# Mutating an antibody Fv against TsaE

The surface that this antibody Fv covered on TsaE, a tRNA threonylcarbamoyladenosine biosynthesis protein, took in several loops, a helical stretch and part of a β-sheet. Glutamates and arginines lay among hydrophobic side chains across it.

Target sequence: MLLGERLRPGDVVLLTGELGAGKTTFVRGVAQGTGSSAPVASPTFQLVRVYPGRVQLAHVDLYRIENTSELRELGLEELAEQGAVVVEWGDRLEVDGAARIEIDHLGGDRRLIRTTRDLDH

Starting Fv: VH: QVQLVQSGAEVKKPGSSVKVSCKASGGTSNTNTISWVRQAPGQGLEWMGWINRISGETNYAQKFQGRVIITADESSNTAYMELNSLKSEDTAVYYCAKHERLYDRSNPNYYVNVLAIWGQGTMVTVSS VL: DIVLTQTPLSLPVSLGDQASISCRSSQSLAEKWLANNLHWYLQKPGQSPKLLIYKVSNRASGVPDRFSGSGSGTDFTLKISRVEAEDLGVYFCSQPGFRFRTTFGAGTKLELK

A model of the two together, with the target as the first chain:
Amino acid sequence: MLLGERLRPGDVVLLTGELGAGKTTFVRGVAQGTGSSAPVASPTFQLVRVYPGRVQLAHVDLYRIENTSELRELGLEELAEQGAVVVEWGDRLEVDGAARIEIDHLGGDRRLIRTTRDLDH
Amino acid sequence: QVQLVQSGAEVKKPGSSVKVSCKASGGTSNTNTISWVRQAPGQGLEWMGWINRISGETNYAQKFQGRVIITADESSNTAYMELNSLKSEDTAVYYCAKHERLYDRSNPNYYVNVLAIWGQGTMVTVSS
Amino acid sequence: DIVLTQTPLSLPVSLGDQASISCRSSQSLAEKWLANNLHWYLQKPGQSPKLLIYKVSNRASGVPDRFSGSGSGTDFTLKISRVEAEDLGVYFCSQPGFRFRTTFGAGTKLELK
């Protein structure tokens, strides 16, 4: 995945698309592109996982977030200062300069992936 | 235009189950997600859950967790909602509604999911 | 869960009146990086609900200019500048939550005096 090779500290990537479209497989490719060999799993219960690499990649899953206080406690802005951030279930977020990737399920193991907003660099 | 047609009205006894169907036909939609929403007589709207018809993933409102089962049959373009252990308070009109992505006019890179296309509703009466 | 409180529950009007309906959220729908995501539906008598306004102020297709939505955070308003007979019915505000765990307000019935 070429996106991971382009990531720089401060970059935010919002994963959007259909409910239940299996976005964690996409993040696995992004982490590989940052040079991480760490296993990628959904952070749903932990909300955040961090993968080392050429740039730190924070993998955030908003699925279990229920209110704005919980969102604030994640410290997303601080994570973006430390490295790149990829957010599953990012449909609700509006972040200036963030890339937006739509992921839709096509049946079986097939996915449609569209870049609706690319990185600024 | 997508149209949603639901099964007919049902009368059920307390303790039984009901299974309402919702068949999609015509048109196209930019999502595969269907929600179920009910409305008791003279009352407001109450969301019950959704299903992604392709992945099979579901999410249920906490009030119905353990009593509701939402399924889909992709070959027939039909979604189903089954509600178990019926009580008189479950008397309501049950709607299926298809999600649609709508883009923000002031910021077209962002969209929201809305309940844009609704079935005609199915009256379920639970009486002893 | 987020509770949406609508006021008034019943709004008697004459045709041509301006109408204003309030929806208040129990928690802010907005934060840094989080946009307000509140929708309005109209259910006319004997019909299924129909989307009216999405994301606070965007009119759905076919919705006339006399409808406008506004608000931020916890307080949202739907306005009808000149009520027509076709506008009568029950108005619901809605928020989809983070997992599309939708909640609705109790509804506001717009009816003739």
């Amino acid at each position: 995945m070429l996106l991971g090779e382009r990531l720089r500290p401060g970059d935010v990537v919002l994963l959007t698309g259909e409910l239940g479209a299996g976005k964690t497989t996409f993040v696995r490719g992004v982490a590989q592109g940052t040079g991480s060999s760490a296993p990628v799993a959904s952070p749903t219960f932990q909300l955040v996982r961090v993968y080392p690499g050429r740039v730190q990649l924070a993998h955030v899953d908003l699925y279990r977030i229920e209110n704005t206080s919980e969102l604030r406690e994640l410290g997303l802005e601080e994570l973006a200062e430390q490295g790149a951030v990829v957010v599953e279930w990012g449909d609700r977020l509006e972040v200036d300069g963030a890339a937006r990737i739509e992921i839709d399920h096509l049946g079986g193991d097939r996915r449609l992936i569209r870049t609706t907003r690319d990185l600024d660099h | 235009q997508v149209q949603l047609v639901q099964s007919g009205a049902e009368v059920k006894k307390p303790g039984s189950s009901v299974k309402v169907s919702c068949k999609a036909s015509g048109g196209t939609s930019n999502t595969n997600t269907i929600s179920w929403v009910r409305q008791a007589p003279g009352q407001g709207l109450e969301w019950m859950g959704w299903i992604n018809r392709i992945s099979g993933e579901t999410n249920y409102a906490q009030k119905f967790q353990g009593r509701v089962i939402i399924t889909a049959d992709e070959s027939s373009n039909t979604a189903y909602m089954e509600l178990n252990s019926l009580k008189s308070e479950d008397t309501a009109v049950y709607y299926c509604a298809k999600h649609e992505r709508l883009y923000d006019r002031s910021n077209p890179n962002y969209y929201v999911n809305v309940l844009a296309i609704w079935g005609q509703g199915t009256m379920v009466t639970v009486s002893s | 869960d987020i509770v949406l409180t609508q006021t008034p529950l019943s709004l008697p009007v004459s045709l041509g009146d301006q109408a204003s309906i309030s929806c208040r959220s129990s928690q802010s729908l907005a934060e840094k990086w989080l946009a307000n995501n509140l929708h309005w539906y109209l259910q006319k008598p004997g019909q299924s609900p129909k989307l009216l306004i999405y994301k606070v102020s965007n009119r759905a297709s076919g919705v006339p200019d006399r409808f406008s939505g506004s608000g931020s955070g916890t307080d949202f308003t739907l306005k009808i500048s000149r009520v027509e007979a076709e506008d009568l019915g029950v108005y619901f505000c809605s928020q989809p939550g983070f997992r599309f765990r939708t909640t609705f307000g109790a509804g506001t019935k717009l009816e003739l005096k």

All structures and binding outcomes here were computed, not measured. HC and LC mark the binder's heavy and light chains, each numbered sequentially rather than by an antibody scheme.

## 1. LC L34F

The first variant carried LC L34F and was predicted to bind more loosely than the starting design. The leucine, in CDR-L1, had rested against target L71 and R92. With phenylalanine there, the Fv could not be placed reliably on the target. A rigid ring may have been too bulky for the space, though there were no new contacts to check that against. Leucine stayed.

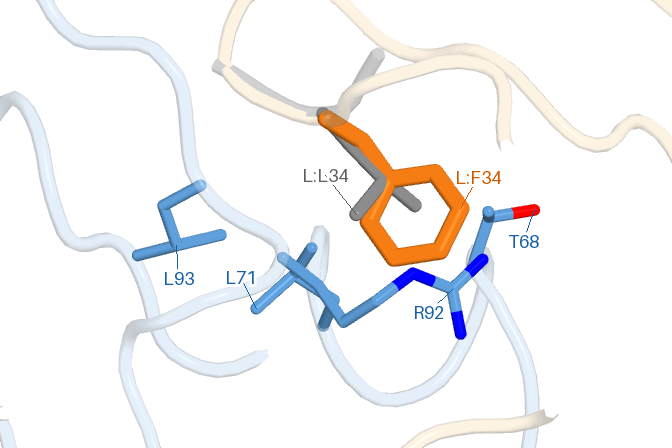
LC L34F beside target T68, L71, R92 and L93, with the old side chain gray, the new one orange and target residues blue. The close-ups each come from a single predicted structure, whose polar contacts are dashed; the text follows the consensus of the predictions, so the two can differ.

## 2. HC E57Q/LC L34K

The HC E57Q/LC L34K variant bound worse in the prediction and was dropped. HC E57, in CDR-H2, had only grazed target G20, Y63 and W89, whereas LC L34 had sat against target L71 and R92. No dependable complex emerged. A lysine would plausibly be uncomfortable between a leucine and an arginine, but its effect could not be separated from that of removing the HC charge.

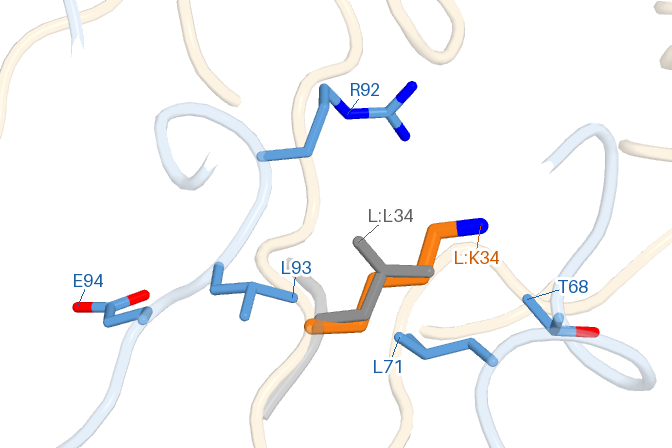
LC L34K with target T68, L71, R92, L93 and E94.

## 3. HC N32A/HC Y110L

For HC N32A/HC Y110L, predicted affinity declined. HC N32 in CDR-H1 had hydrogen-bonded to target E18 through both side chain and backbone. HC Y110 in CDR-H3 had lain against target E94 and R100 and bonded to the backbone of target V95. Neither replacement side chain can hydrogen-bond, which may explain the loss, but the new binding mode was too uncertain to inspect. Neither mutation was kept.

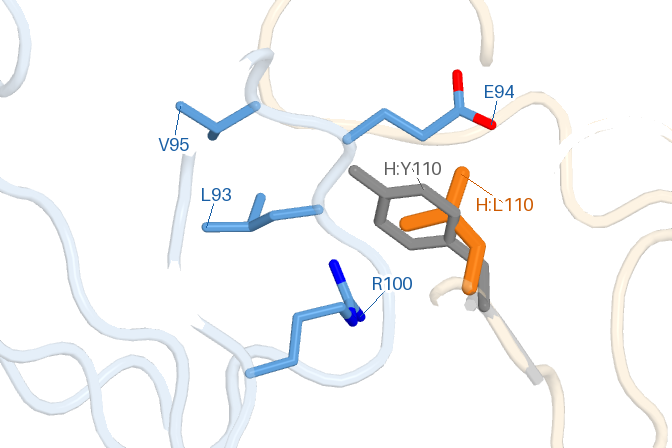
HC Y110L with target L93, E94, V95 and R100.

## 4. HC N32V/HC S55R

Modelled binding after HC N32V/HC S55R was worse than that of the starting design, which remained the best design so far. Valine, like alanine, removed the amide that had bonded to target E18. In CDR-H2, a long arginine replaced a serine that had just brushed target G20 and H105. The model settled on no clear arrangement, and either mutation could have been responsible.

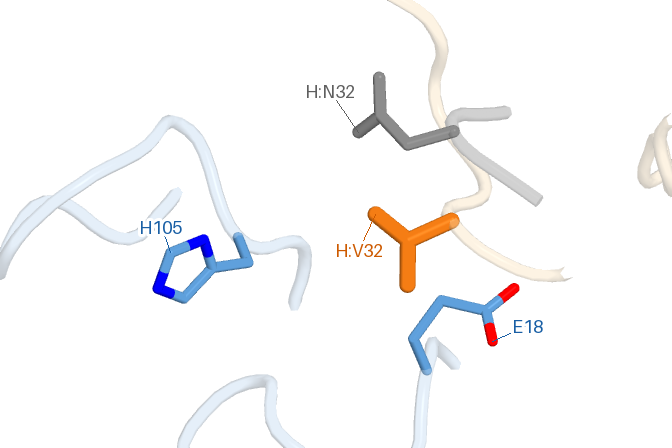
HC N32V with target E18 and H105.

## 5. HC N109S/LC R99V

By the model's reckoning, HC N109S/LC R99V was a stronger binder than the starting design. In CDR-H3, the serine preserved the asparagine's backbone hydrogen bond to target R100 and its contact with target R117.

More changed in CDR-L3. LC R99 had stretched along target Y63, R64 and E66, bonding to the Y63 backbone and forming a salt bridge with E66. Valine gave up those polar interactions and nestled against target Y63 and W89, while LC W33 gained contact with target A80. A compact hydrophobic side chain may have suited those aromatic rings, although neither mutation was tested alone. Both were carried forward.

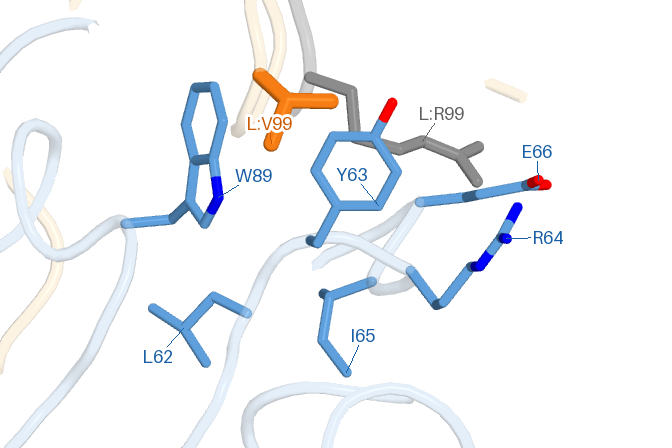
LC R99V with target L62 through E66 and W89.

## 6. HC T31S/LC Q27I

Carrying HC T31S/LC Q27I, the Fv was expected to bind far more weakly than variant 5, and both mutations were discarded. The original residues had been peripheral, with HC T31 in CDR-H1 skimming target E18 and LC Q27 in CDR-L1 skimming target N67 and T68. Such light contacts did not explain so large a drop, and the variant gave no trustworthy complex.

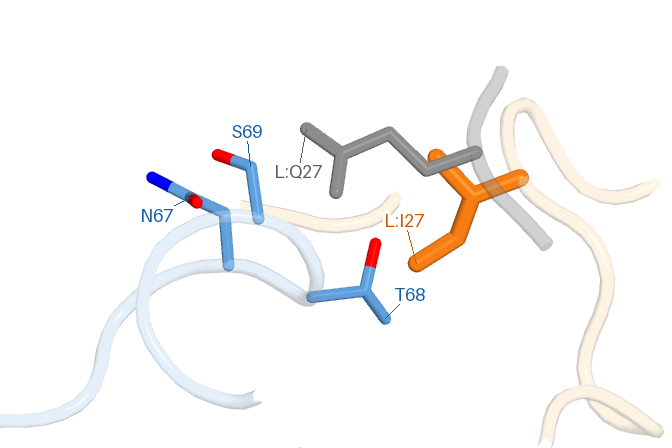
LC Q27I with target N67, T68 and S69.

## 7. HC S109F/LC F98A

Next came HC S109F/LC F98A, predicted to be a far looser binder than variant 5. LC F98 in CDR-L3 had fitted among target I65, E66, N67, L71 and R92, a space that alanine would leave largely empty. The other mutation put a large ring where serine had met target R100 and R117. Lost packing, added crowding or both could have contributed, since the Fv's position was left unresolved. The pair was dropped.

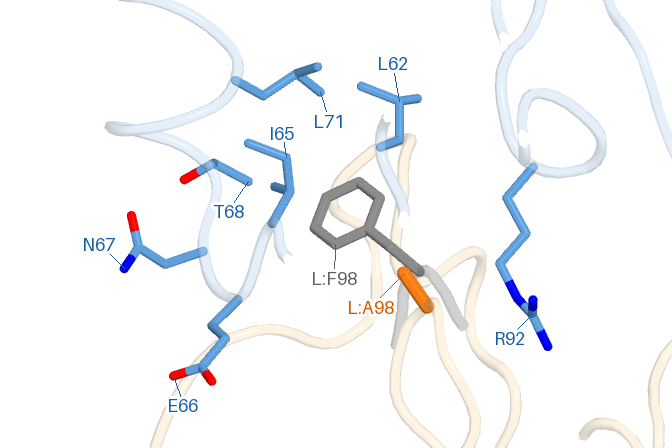
LC F98A with target L62, I65, E66, N67, L71 and R92.

## 8. LC K55Y

The LC K55Y variant was computed to bind worse than the best design so far. This CDR-L2 lysine had formed a salt bridge with target E94, which neutral tyrosine cannot do. The variant's contacts could not be read with confidence, but this was a lone mutation, and losing the charge pair was the simplest explanation. Lysine was retained.

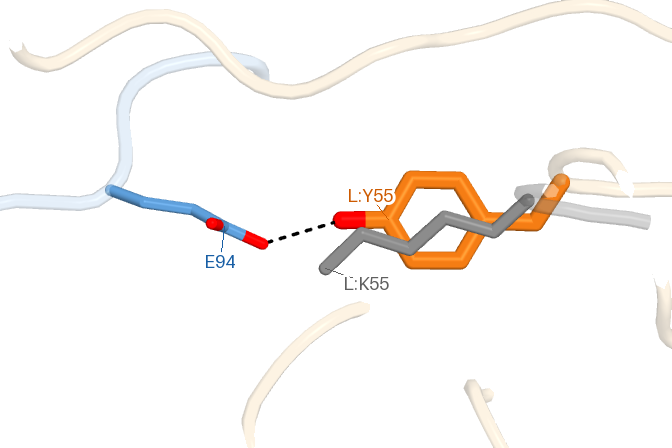
LC K55Y with target E94.

## 9. HC D104N/LC A35N

For HC D104N/LC A35N, predicted affinity fell steeply, so variant 5 stood. HC D104 in CDR-H3 had been close to the like-charged target E94, and neutralizing it would ordinarily ease repulsion. LC A35 in CDR-L1 had touched target E94 while its backbone hydrogen-bonded to target R92. A larger side chain might have disrupted that close approach, but with paired mutations and no reliable placement, this remained a guess.

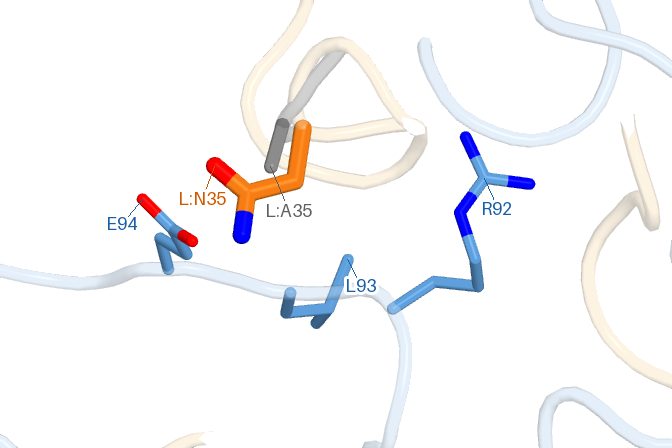
LC A35N, laid onto the earlier design's pose, with target R92, L93 and E94.

## 10. LC N37L

Predicted binding after LC N37L was better than that of variant 5. Both side chains at this CDR-L1 position leaned on target R92. Leucine is close to asparagine in size but nonpolar, so it may have better matched the hydrocarbon stem of the arginine.

Contacts also shifted farther away. HC T33 met target L19, HC E57 met target G20, and HC S55 bonded to that glycine's backbone. Meanwhile, HC R101 lost its salt bridge with target D104, HC S109 its bond to target R100, and LC A35 its contact with target E94. The gain belonged to this mutation, though its cause need not have been local. It was carried forward.

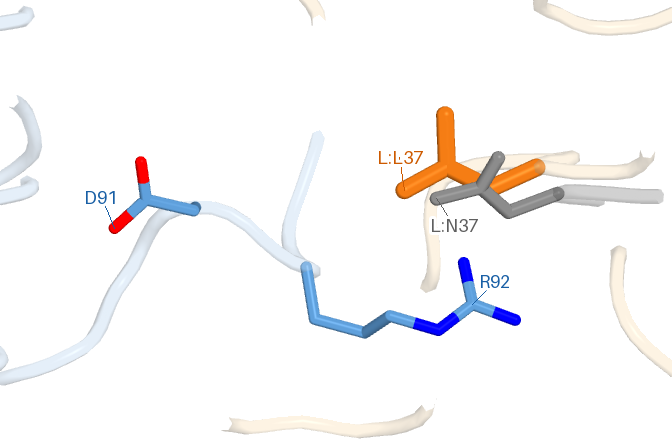
LC N37L with target D91 and R92.

## 11. HC Y110S/HC Y111R

The model judged HC Y110S/HC Y111R, both in CDR-H3, a weaker binder than variant 10. HC Y110 had bonded to the backbone of target D91 and pressed against target E94 and R100, whereas serine scarcely reached R100. HC Y111 had contacted target T116. Its arginine replacement formed a salt bridge with target E102 but also came near the positive target R114. LC L34 lost contact with target R92 as well. The new bridge apparently did not offset the lost packing and possible repulsion, and neither mutation was kept.

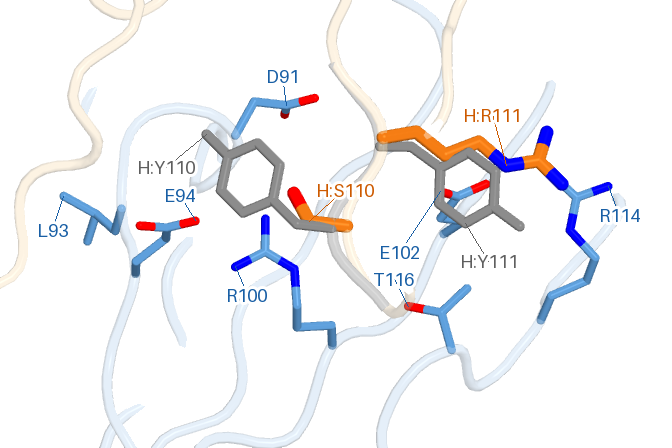
HC Y110S/HC Y111R with target D91, E94, R100, E102, R114 and T116.

## 12. HC H99Y/LC V99T

With HC H99Y/LC V99T, the Fv was expected to bind more weakly than variant 10, which stayed in place. The CDR-H3 tyrosine made fuller contact with target L19 than histidine had, and threonine kept valine's contacts with target Y63 and W89.

HC R101, however, left target G17 and D91, forming a salt bridge with target D104 near the like-charged R114. HC N113 gained a bond to the target G17 backbone. The cost may have come from this rearrangement or from placing a hydroxyl against the aromatic patch.

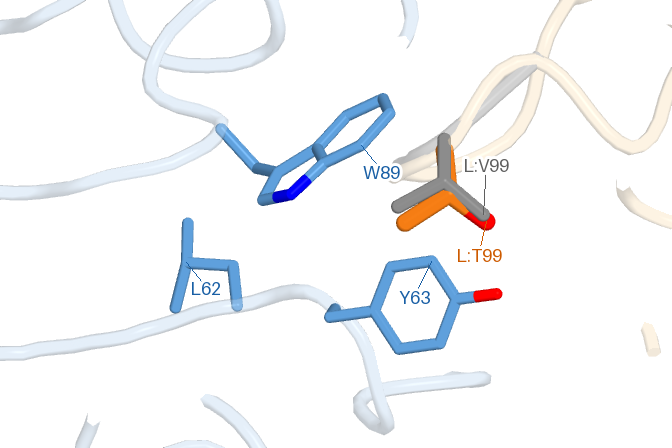
LC V99T with target L62, Y63 and W89.

## 13. LC Q27S/LC K55H

LC Q27S/LC K55H gave a far looser predicted binder than variant 10 and was discarded. In variant 10, LC Q27 had contacted target N67 and hydrogen-bonded to the side chain and backbone of target T68. The shorter serine hardly reached T68. Histidine likewise made only glancing contact with target E94, where LC K55 had formed a salt bridge. Among other shifts, HC R101 lost its bond to target G17 and HC S109 its contact with target T116. Reach probably mattered at both mutated positions, and the lost salt bridge echoed variant 8.

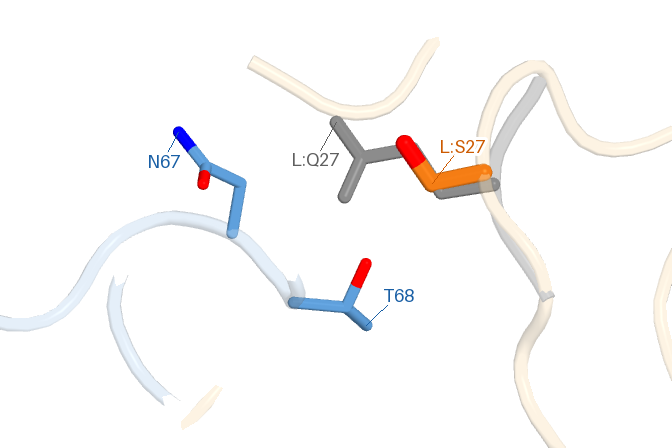
LC Q27S with target N67 and T68.

## 14. HC Y111S/LC F100W

The HC Y111S/LC F100W variant was predicted to bind better than variant 10. Serine traded the tyrosine's contact with target T116 for a hydrogen bond to target E102. Unlike the arginine tried earlier, it did so without bringing a positive charge near target R114. In CDR-L3, tryptophan lay against target E18 and W89, whereas phenylalanine had touched target L19.

HC T33 also left target L19 and hydrogen-bonded to target E18, as HC N32 lost its side-chain bond there. HC R101 regained its salt bridge with target D104. Either mutation could have driven the improvement, and both were kept.

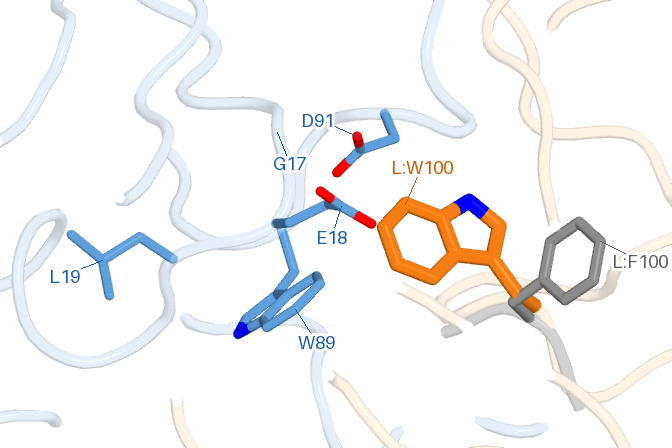
LC F100W with target G17, E18, L19, W89 and D91.

## 15. HC N107D/HC S109L

For HC N107D/HC S109L, both in CDR-H3, computed affinity dropped sharply from that of variant 14. HC N107 had hydrogen-bonded to target E94. Aspartate put a negative charge beside that glutamate, though it gained a salt bridge with target R117. Leucine contacted target T116 and R117 but lacked the serine's backbone bonds to target R100 and T116.

HC Y103 and HC S111 both lost their bonds to target E102, suggesting a wider disturbance of the loop. Target R92 gained bonds from LC Q95 and LC G97 while losing one from LC L29. The pair was dropped.

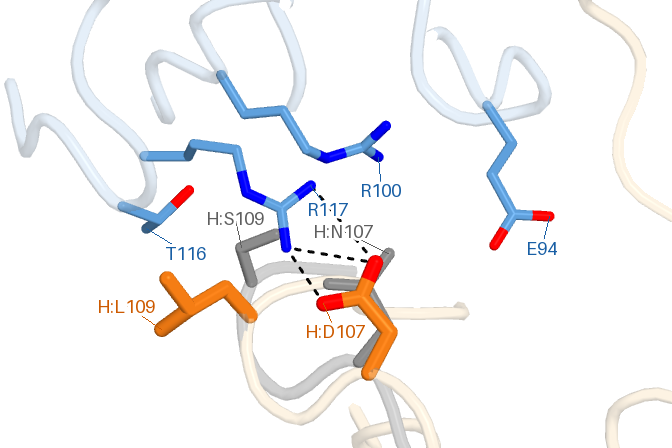
HC N107D/HC S109L with target E94, R100, T116 and R117.

## The final design and what TsaE wants from a binder

Variant 14 was the best overall, carrying HC N109S/HC Y111S and LC N37L/LC R99V/LC F100W. It was predicted to bind far better than the starting design, with moderate confidence in the modelled interface.

Final Fv: VH: QVQLVQSGAEVKKPGSSVKVSCKASGGTSNTNTISWVRQAPGQGLEWMGWINRISGETNYAQKFQGRVIITADESSNTAYMELNSLKSEDTAVYYCAKHERLYDRSNPSYSVNVLAIWGQGTMVTVSS VL: DIVLTQTPLSLPVSLGDQASISCRSSQSLAEKWLANLLHWYLQKPGQSPKLLIYKVSNRASGVPDRFSGSGSGTDFTLKISRVEAEDLGVYFCSQPGFVWRTTFGAGTKLELK

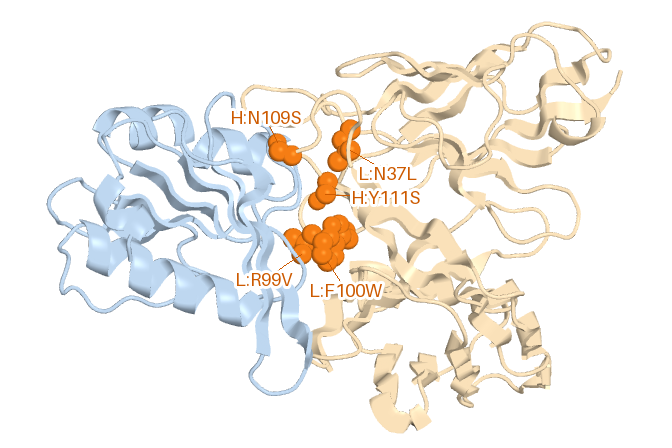
The whole final complex, with the target pale blue, the binder pale orange and side chains that differ from the start as orange spheres.

On the light chain, the predictions favored well-fitted hydrophobic side chains: LC L34 and LC L37 around target R92, LC F98 against the target's I65–N67 loop, and LC V99 and LC W100 beside target W89. LC W33 also made broad contact but was never varied. Long polar side chains complemented these, with LC K55 reaching target E94 and LC Q27 reaching target T68.

On the heavy chain, they favored an aromatic HC Y110 among small, neutral hydrogen-bonding residues: HC N107 at target E94, HC S109 at target R100 and T116, and HC S111 at target E102. HC N32 and HC T33 held target E18.

Only LC positions 34, 37 and 55 were tested alone, so the other preferences are less certain. Within that limit, the predictions argued against an aromatic or lysine at LC 34, bulk at LC 35 or HC 109, shrinking LC F98 or HC Y110, and removing the positive charge or adding a negative one beside target E94.